# Nanobody substitutions against a DUF3253 domain-containing protein

The target was a DUF3253 domain-containing protein from Methylovirgula sp. 4M-Z18.

Target sequence: MDDILIAMCADVGAEKTIDPIAAAKAAGEARGGDELAWRSLLTEVRQTAVGLARQGKLVIYRKGKPADPDDFRGVYRIGLPRSE

Starting nanobody, numbered sequentially along the chain: QVQLVESGGGSVQAGGSLRLSCAASGNLLKFNLVGWFRQAPGKEREGVAALLITEGAHYYADSVKGRFTVSLDNAKNTVYLQMNSLKPEDTALYYCAARQPSPSEDDPSSGGKWYWGQGTQVTVSA

Here is the predicted structure of the unmutated complex.
């Protein structure tokens, strides 16, 4: 899961973010699941994104702004840390 | 379209070594992730080892860390998996996989594409 999230975030670049649903779909396919397997992976995507954000490798974004990985709710996106 | 062809599978005794090869018909540097997955009967397919092309990072499942090594030979357009200290639990069908990035990876209705080999069987006897 870590590898998929990092690869997808790097691929879109630091100026963009990815949707957790897109990450879950990529992981579901990699695990041999059907088109709906991603639905059960959303919790794992969130936990993985939080873990990577705590390590400083990725950032949780809400409404285009960095969010606290330990204290956020609702719709979020995942991206690379930005140097600004 | 990219084709991936695995080779090097076989039967070995526990503690033995095997080297899997994955030859690609297209340039592997166009992918963002290239690596190895495995599936044992009745189990979900799991990631074993991956090379992040853009980042240059290597990832390993906890169960294979220190025993398996993924590498890329760019001149041969081939990904390798060196498997040492093999255990019966490593018995599985091993797949080479590559993920082609999508221009719209940030869109939930759009995603990259996974390319898969046919698989090569690895059997480790106790």
């Amino acid at each position: 899961m870590d590898d998929i999230l990092i690869a997808m975030c790097a691929d879109v670049g630091a100026e963009k973010t990815i949707d957790p649903i897109a990450a879950a779909k990529a992981a579901g396919e990699a695990r041999g699941g059907d088109e709906l397997a991603w639905r059960s992976l959303l919790t794992e995507v969130r936990q993985t994104a939080v873990g990577l954000a705590r390590q400083g490798k990725l950032v949780i974004y809400r409404k285009g702004k960095p969010a606290d990985p330990d204290d956020f709710r609702g719709v979020y996106r995942i991206g690379l840390p930005r140097s600004e | 379209q990219v084709q991936l062809v695995e080779s090097g599978g076989g039967s070995v005794q526990a503690g033995g070594s095997l080297r899997l090869s994955c030859a690609a018909s297209g340039n592997l540097l166009k992918f963002n992730l290239v690596g190895w997955f495995r599936q044992a009967p009745g189990k979900e397919r799991e990631g074993v080892a991956a090379l992040l092309i853009t980042e240059g990072a290597h990832y390993y499942a906890d169960s294979v860390k220190g025993r398996f090594t993924v590498s890329l030979d760019n001149a041969k357009n081939t990904v390798y998996l060196q498997m040492n200290s093999l255990k019966p639990e490593d018995t599985a069908l091993y797949y080479c996989a590559a993920r082609q990035p999508s221009p719209s990876e940030d869109d939930p209705s759009s995603g990259g594409k996974w390319y898969w080999g046919q698989g090569t069987q690895v059997t480790v006897s106790a």

All structures and binding outcomes described here were computational predictions, and none was measured.

## Round 1: P108D

P108D altered CDR3 of the starting binder, which had no reliable docked position and hence no assignable contacts. The variant was expected to be a stronger binder and became the working design. D108 lay against target I18 but also near the like-charged D19, so its contacts did not clearly explain the gain. Removing proline may have let the loop adopt a better shape.

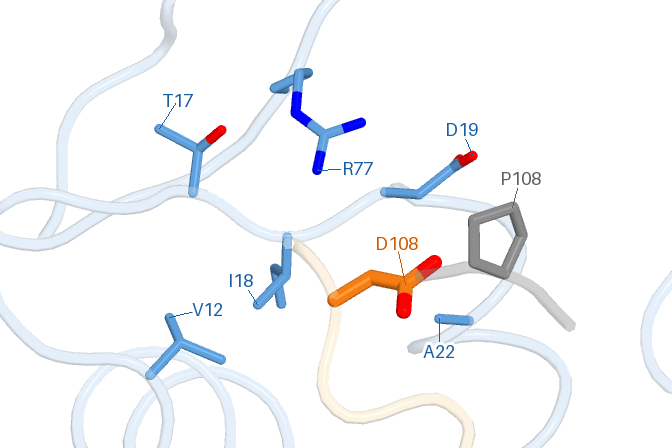
P108D near target I18, D19 and A22, with the old binder laid onto the new pose (old side chain gray, new one orange, target residues blue). These views use one predicted model apiece and draw its polar contacts as dashes; a bond that most other predictions lack is treated as absent in the text.

## Round 2: G112F

G112, in CDR3, made no consistent contact with the target. Replacing it with phenylalanine was expected to give a far weaker binder, and the substitution was dropped. The variant could not be placed reliably, perhaps because this version of the loop could not accommodate the ring.

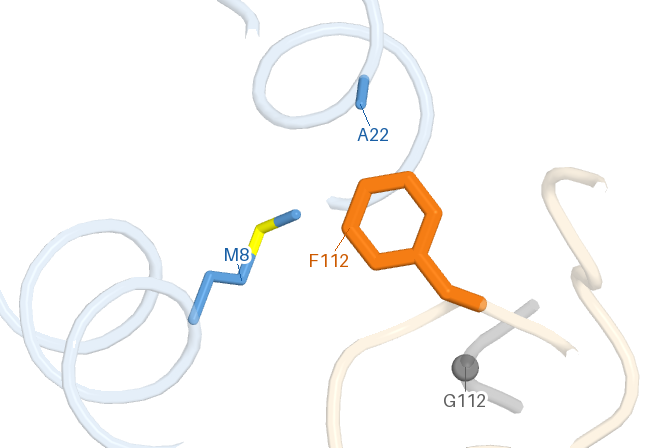
G112F with target M8 and A22.

## Round 3: L33G/D106F/W114D

L33 in CDR1 rested against target D3, I4 and A7, while D106 in CDR3 grazed V12. W114, also in CDR3, covered target I4, E29 and A30 and hydrogen-bonded to the A26 backbone. The triple variant, expected to be a far weaker binder, was discarded. No well-defined complex remained. Losing two hydrophobic side chains around target I4 was a plausible cause, although the substitutions were not separated.

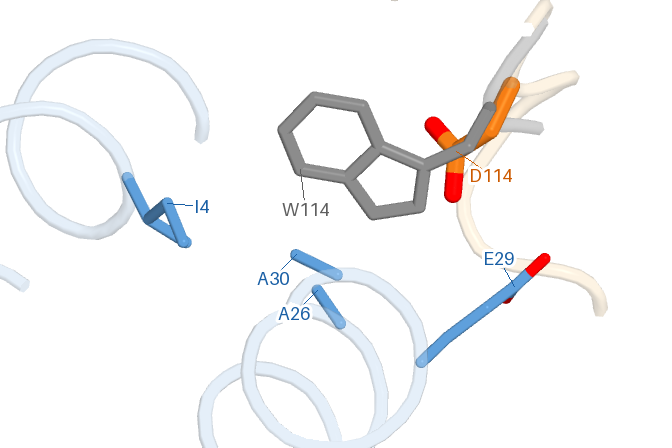
W114D laid onto the earlier design's pose, with target I4, A26, E29 and A30.

## Round 4: N32P/P101R

N32 in CDR1 brushed target A7, A10 and D11, and P101 in CDR3 sat against D11. Together, the substitutions were expected to make a stronger binder, and both were kept. P32 contacted target D11, and R101 formed a salt bridge with it as the binder's R99 lost its own. Binder T54 and E55 also gained contacts with the target's first helix. A well-placed positive charge and a stiffer CDR1 may each have helped.

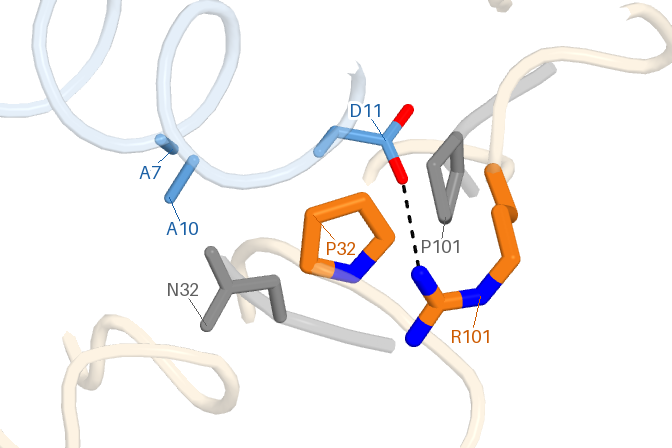
N32P/P101R with target A7, A10 and D11.

## Round 5: D107F

D107 in CDR3 made only glancing contact with target V12, K16, T17 and R77. With phenylalanine there, the design was expected to be a weaker binder and was not retained. The ring found no lasting partner, and binder S102 lost a hydrogen bond to target D11, suggesting that the loop had shifted unfavorably.

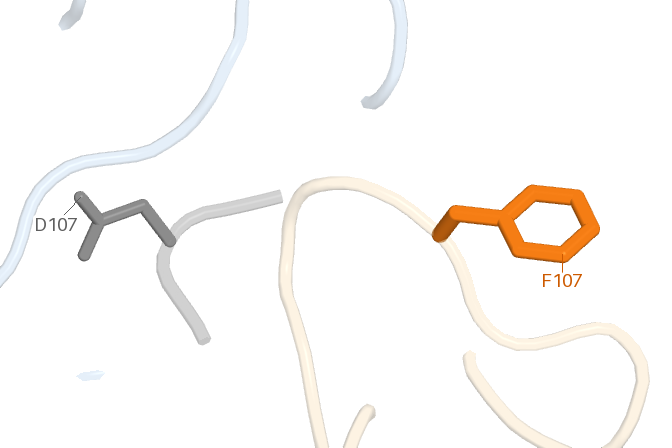
D107F with the old binder laid onto the new pose and no target residue close enough to draw.

## Round 6: W114H

W114 still spanned target I4, E29 and A30 and hydrogen-bonded to the A26 backbone. Histidine in its place was expected to yield a far weaker binder, so tryptophan stayed. The docking became uncertain. Although histidine can also donate a hydrogen bond, its smaller, more polar ring probably suited this largely nonpolar patch poorly.

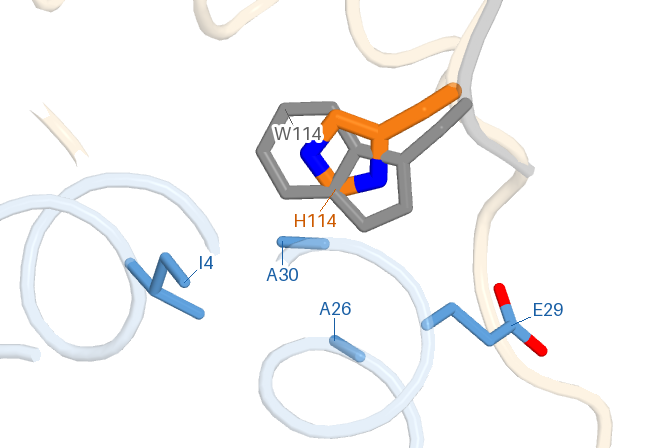
W114H laid onto the earlier design's pose, with target I4, A26, E29 and A30.

## Round 7: L52W

L52 in CDR2 lay along target D3, I6 and A7. The tryptophan variant was expected to be a far weaker binder and was set aside. It had no dependable binding position, possibly because the bulky ring could not fit against the helix.

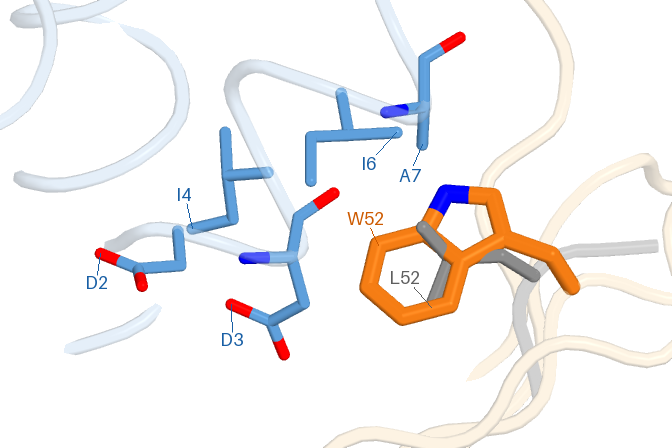
L52W laid onto the earlier design's pose, with target D3, I6 and A7.

## Round 8: W114L

This round put leucine in place of W114, the residue covering target I4, E29 and A30. A far weaker binder was expected, and the working design stood. The complex was again poorly defined. Hydrophobicity alone seemed insufficient here, as leucine lacks a broad, flat face.

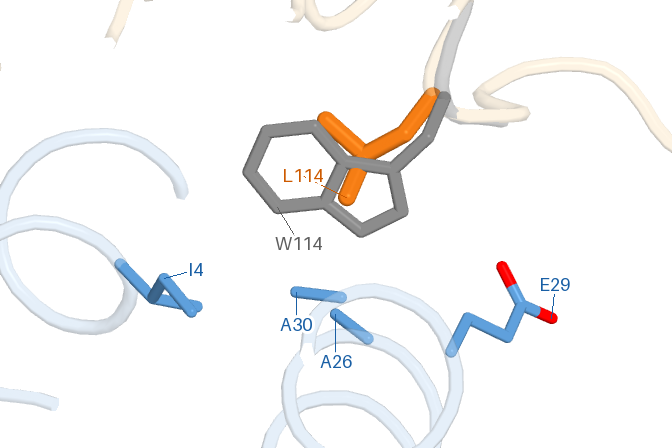
W114L laid onto the earlier design's pose, with target I4, A26, E29 and A30.

## Round 9: R101Y/D106L

In CDR3, R101 held the salt bridge to target D11, and D106 lightly touched target K16. The double variant was expected to be a far weaker binder, and neither substitution was kept. It did not dock convincingly. Losing the charge pair may have contributed, but D106L could not be excluded as the cause.

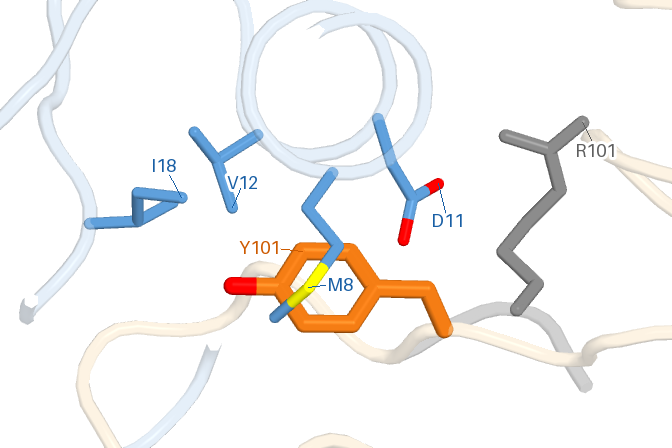
R101Y laid onto the earlier design's pose, with target M8, D11, V12 and I18.

## Round 10: R101H

Histidine alone replaced R101, the salt-bridge partner of target D11. The result was expected to be a weaker binder, so arginine remained. H101 touched D11 and hydrogen-bonded to it, while binder S102 lost a hydrogen bond to the same residue. A mostly neutral ring apparently offered this carboxylate less than arginine did.

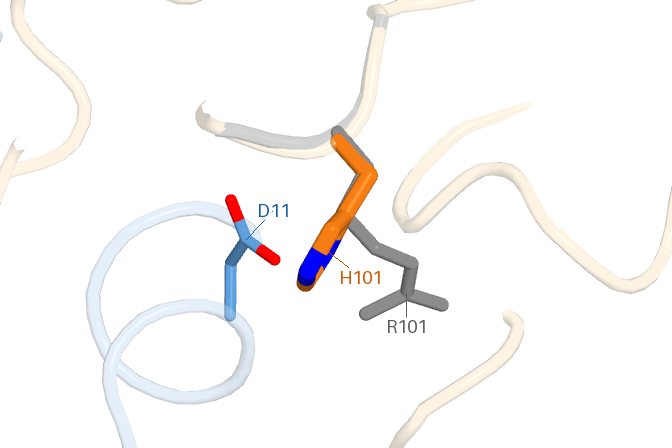
R101H with target D11.

## Round 11: E55Q/D107I/W114F

E55 in CDR2 contacted target I6 and A10, D107 skimmed V12, K16, T17 and R77, and W114 covered I4, E29 and A30. The variant was expected to be about as strong a binder as the working design and was not adopted. Q55 preserved the glutamate's contacts, and I107 met target K16. F114 occupied the tryptophan's patch, with a hydrogen bond from its backbone to target E29 in place of the bond to A26. Phenylalanine therefore appeared adequate, although the other substitutions could have masked a difference.

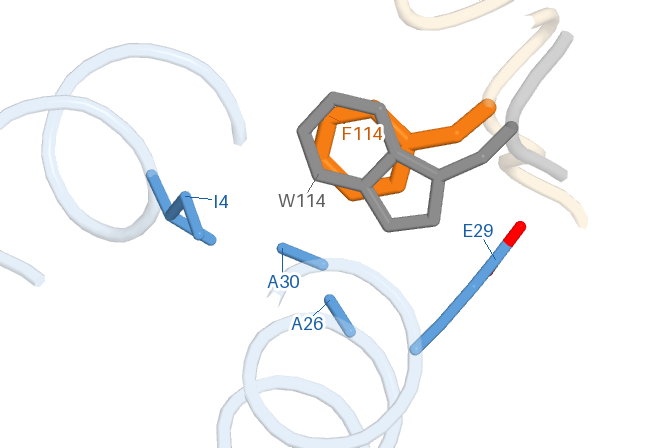
W114F with target I4, A26, E29 and A30.

## Round 12: L52F/S102F/E105L

L52 contacted target D3, I6 and A7. In CDR3, S102 hydrogen-bonded to target D11 through its side chain and backbone, and the E105 backbone bonded to target K16. This combination was expected to be a far weaker binder and was abandoned. No trustworthy complex emerged. Crowding at binder position 52 or loss of the serine hydroxyl could have been responsible.

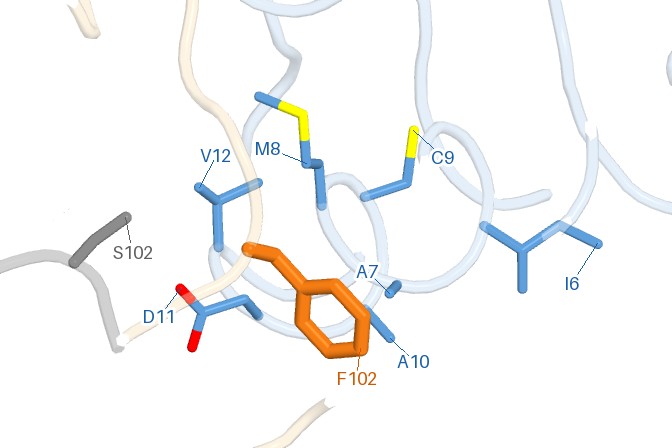
S102F laid onto the earlier design's pose, with target A7, M8, D11 and V12.

## Round 13: Q100S

Q100 in CDR3 had no persistent target contact. The serine variant was expected to be a stronger binder and took over as the working design. S100 only grazed target D11, but binder D107 gained a salt bridge to K16, and binder D108 settled against I18 and A22. The benefit was probably indirect, with the smaller residue allowing the loop to sit better.

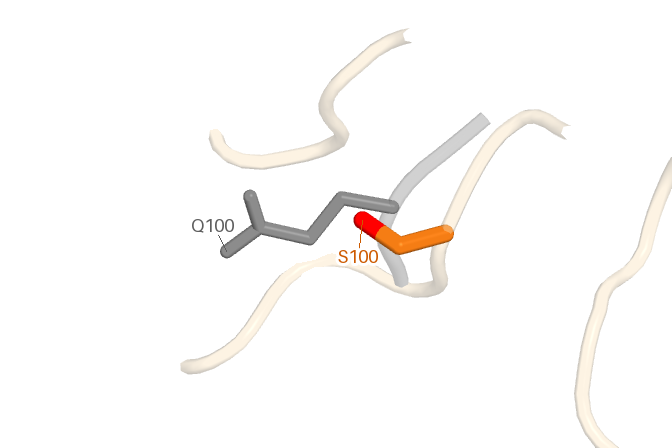
Q100S, with no target residue close enough to draw.

## Round 14: S110Y

S110 in CDR3 just reached target A22. Tyrosine was expected to make the design a weaker binder and was not carried forward. Y110 hydrogen-bonded to target D19 and contacted I21, A22 and K25, and binder D108 gained a salt bridge to R77. However, D108 left target I18 and A22, and binder S109 left D11. Displacing the loop may have cost more than the new contacts supplied.

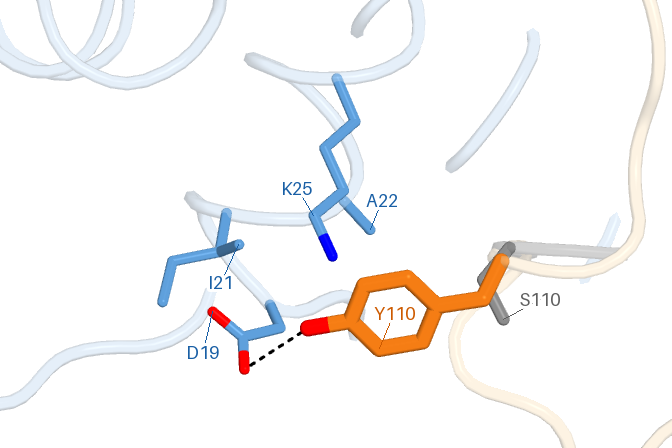
S110Y with target D19, I21, A22 and K25.

## Round 15: R99L/G112F/W114F

All three positions lay in CDR3. R99 brushed target M8 and A26, G112 had no steady partner, and W114 covered I4, E29 and A30. The trio was expected to produce a stronger binder and was adopted.

L99 lightly touched target A7 and M8, while F112 lay against M8, D11 and V12. F114 contacted target I4, A26, E29 and A30, and both its backbone and binder W116 hydrogen-bonded to E29. Added nonpolar contact may have outweighed losses that included the D107 salt bridge to target K16. Given round 2, G112F apparently depended on context: smaller neighbors at 99 and 114, or the substitutions kept in between, may have made room for it.

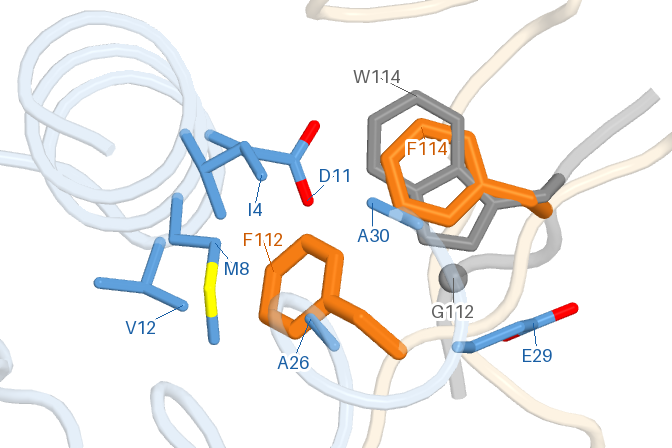
G112F/W114F with target I4, M8, V12, A26, E29 and A30.

## Round 16: S110R/F114N

S110 grazed target M8, D19 and A22, while F114 covered I4, A26, E29 and A30. Expected to be a far weaker binder, this variant was rejected. R110 made only marginal contact with target D19 and A22. N114 hydrogen-bonded to target E29 but lost the ring's nonpolar contacts, and framework R45 lost its backbone bond to target R31. Removal of the ring was the likelier cause, consistent with rounds 6 and 8, though it was not isolated.

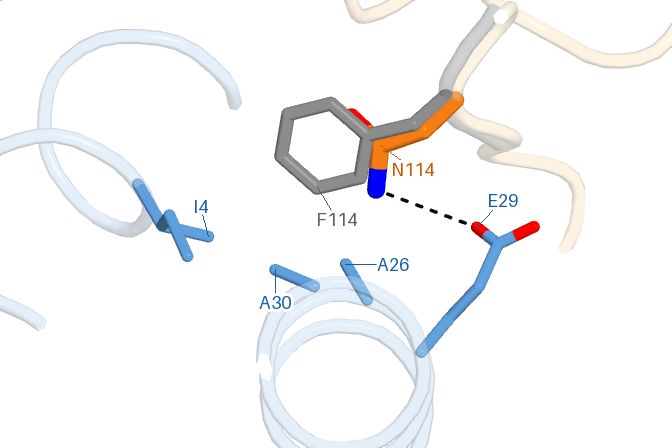
F114N with target I4, A26, E29 and A30.

## Round 17: L33F/Y59F/F112Y

L33 contacted target D3, I4 and A7, Y59 in CDR2 contacted D3 and I6, and F112 contacted M8, D11 and V12. These substitutions were expected to give a weaker binder and were not kept. F33 lost target I4, F59 traded I6 for D2, and Y112 gained a hydrogen bond to D11 but lost V12. Framework R45 also lost its backbone bond to target R31. Each new residue gave up a hydrophobic partner, which may have explained the decline.

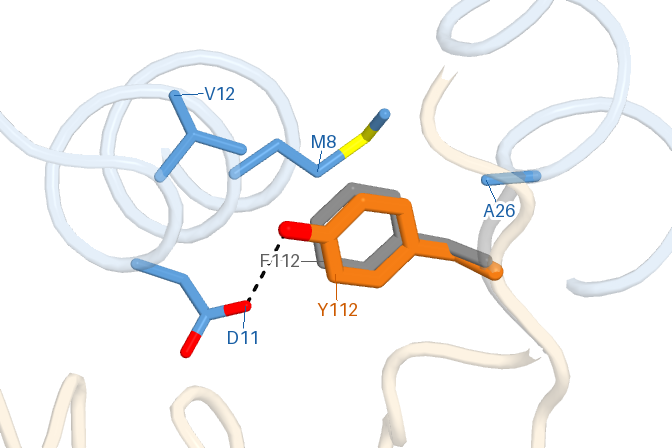
F112Y with target M8, D11, V12 and A26.

## Final design and target preferences

The best design came from round 15 and carried N32P/R99L/Q100S/P101R/P108D/G112F/W114F. It had a well-defined predicted interface and was expected to be a far stronger binder than the start.

Final sequence: QVQLVESGGGSVQAGGSLRLSCAASGNLLKFPLVGWFRQAPGKEREGVAALLITEGAHYYADSVKGRFTVSLDNAKNTVYLQMNSLKPEDTALYYCAALSRSPSEDDDSSGFKFYWGQGTQVTVSA

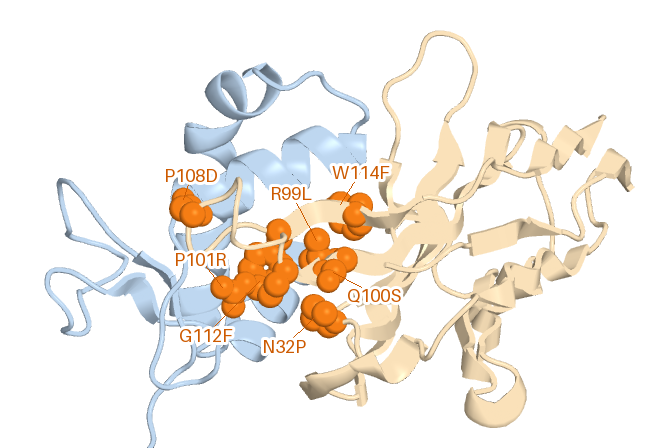
The final complex, with the target pale blue, the binder pale orange and side chains that differ from the start as orange spheres.

The predictions favored nonpolar coverage of the target's helices. The patch at target I4, A26, E29 and A30 called for phenylalanine or tryptophan at binder position 114, supported in the final design by framework F37, R45 and W116 around target E29 to R31. Along target D3 to D11, the interface was carried by binder P32, L33, L52, T54, E55 and Y59. Phenylalanine at binder position 112 suited target M8 and V12, but was favored only alongside other substitutions.

Near target D11, arginine at binder position 101 was preferred to histidine, although in the final model it lay against V12 without the salt bridge. The predictions also favored serine at binder positions 100 and 110 and aspartate over proline at 108. They argued against aliphatic or polar replacements at 114, aromatic rings at 52, and bulky residues at 107 or 110 that disturbed the contacts of the rest of CDR3.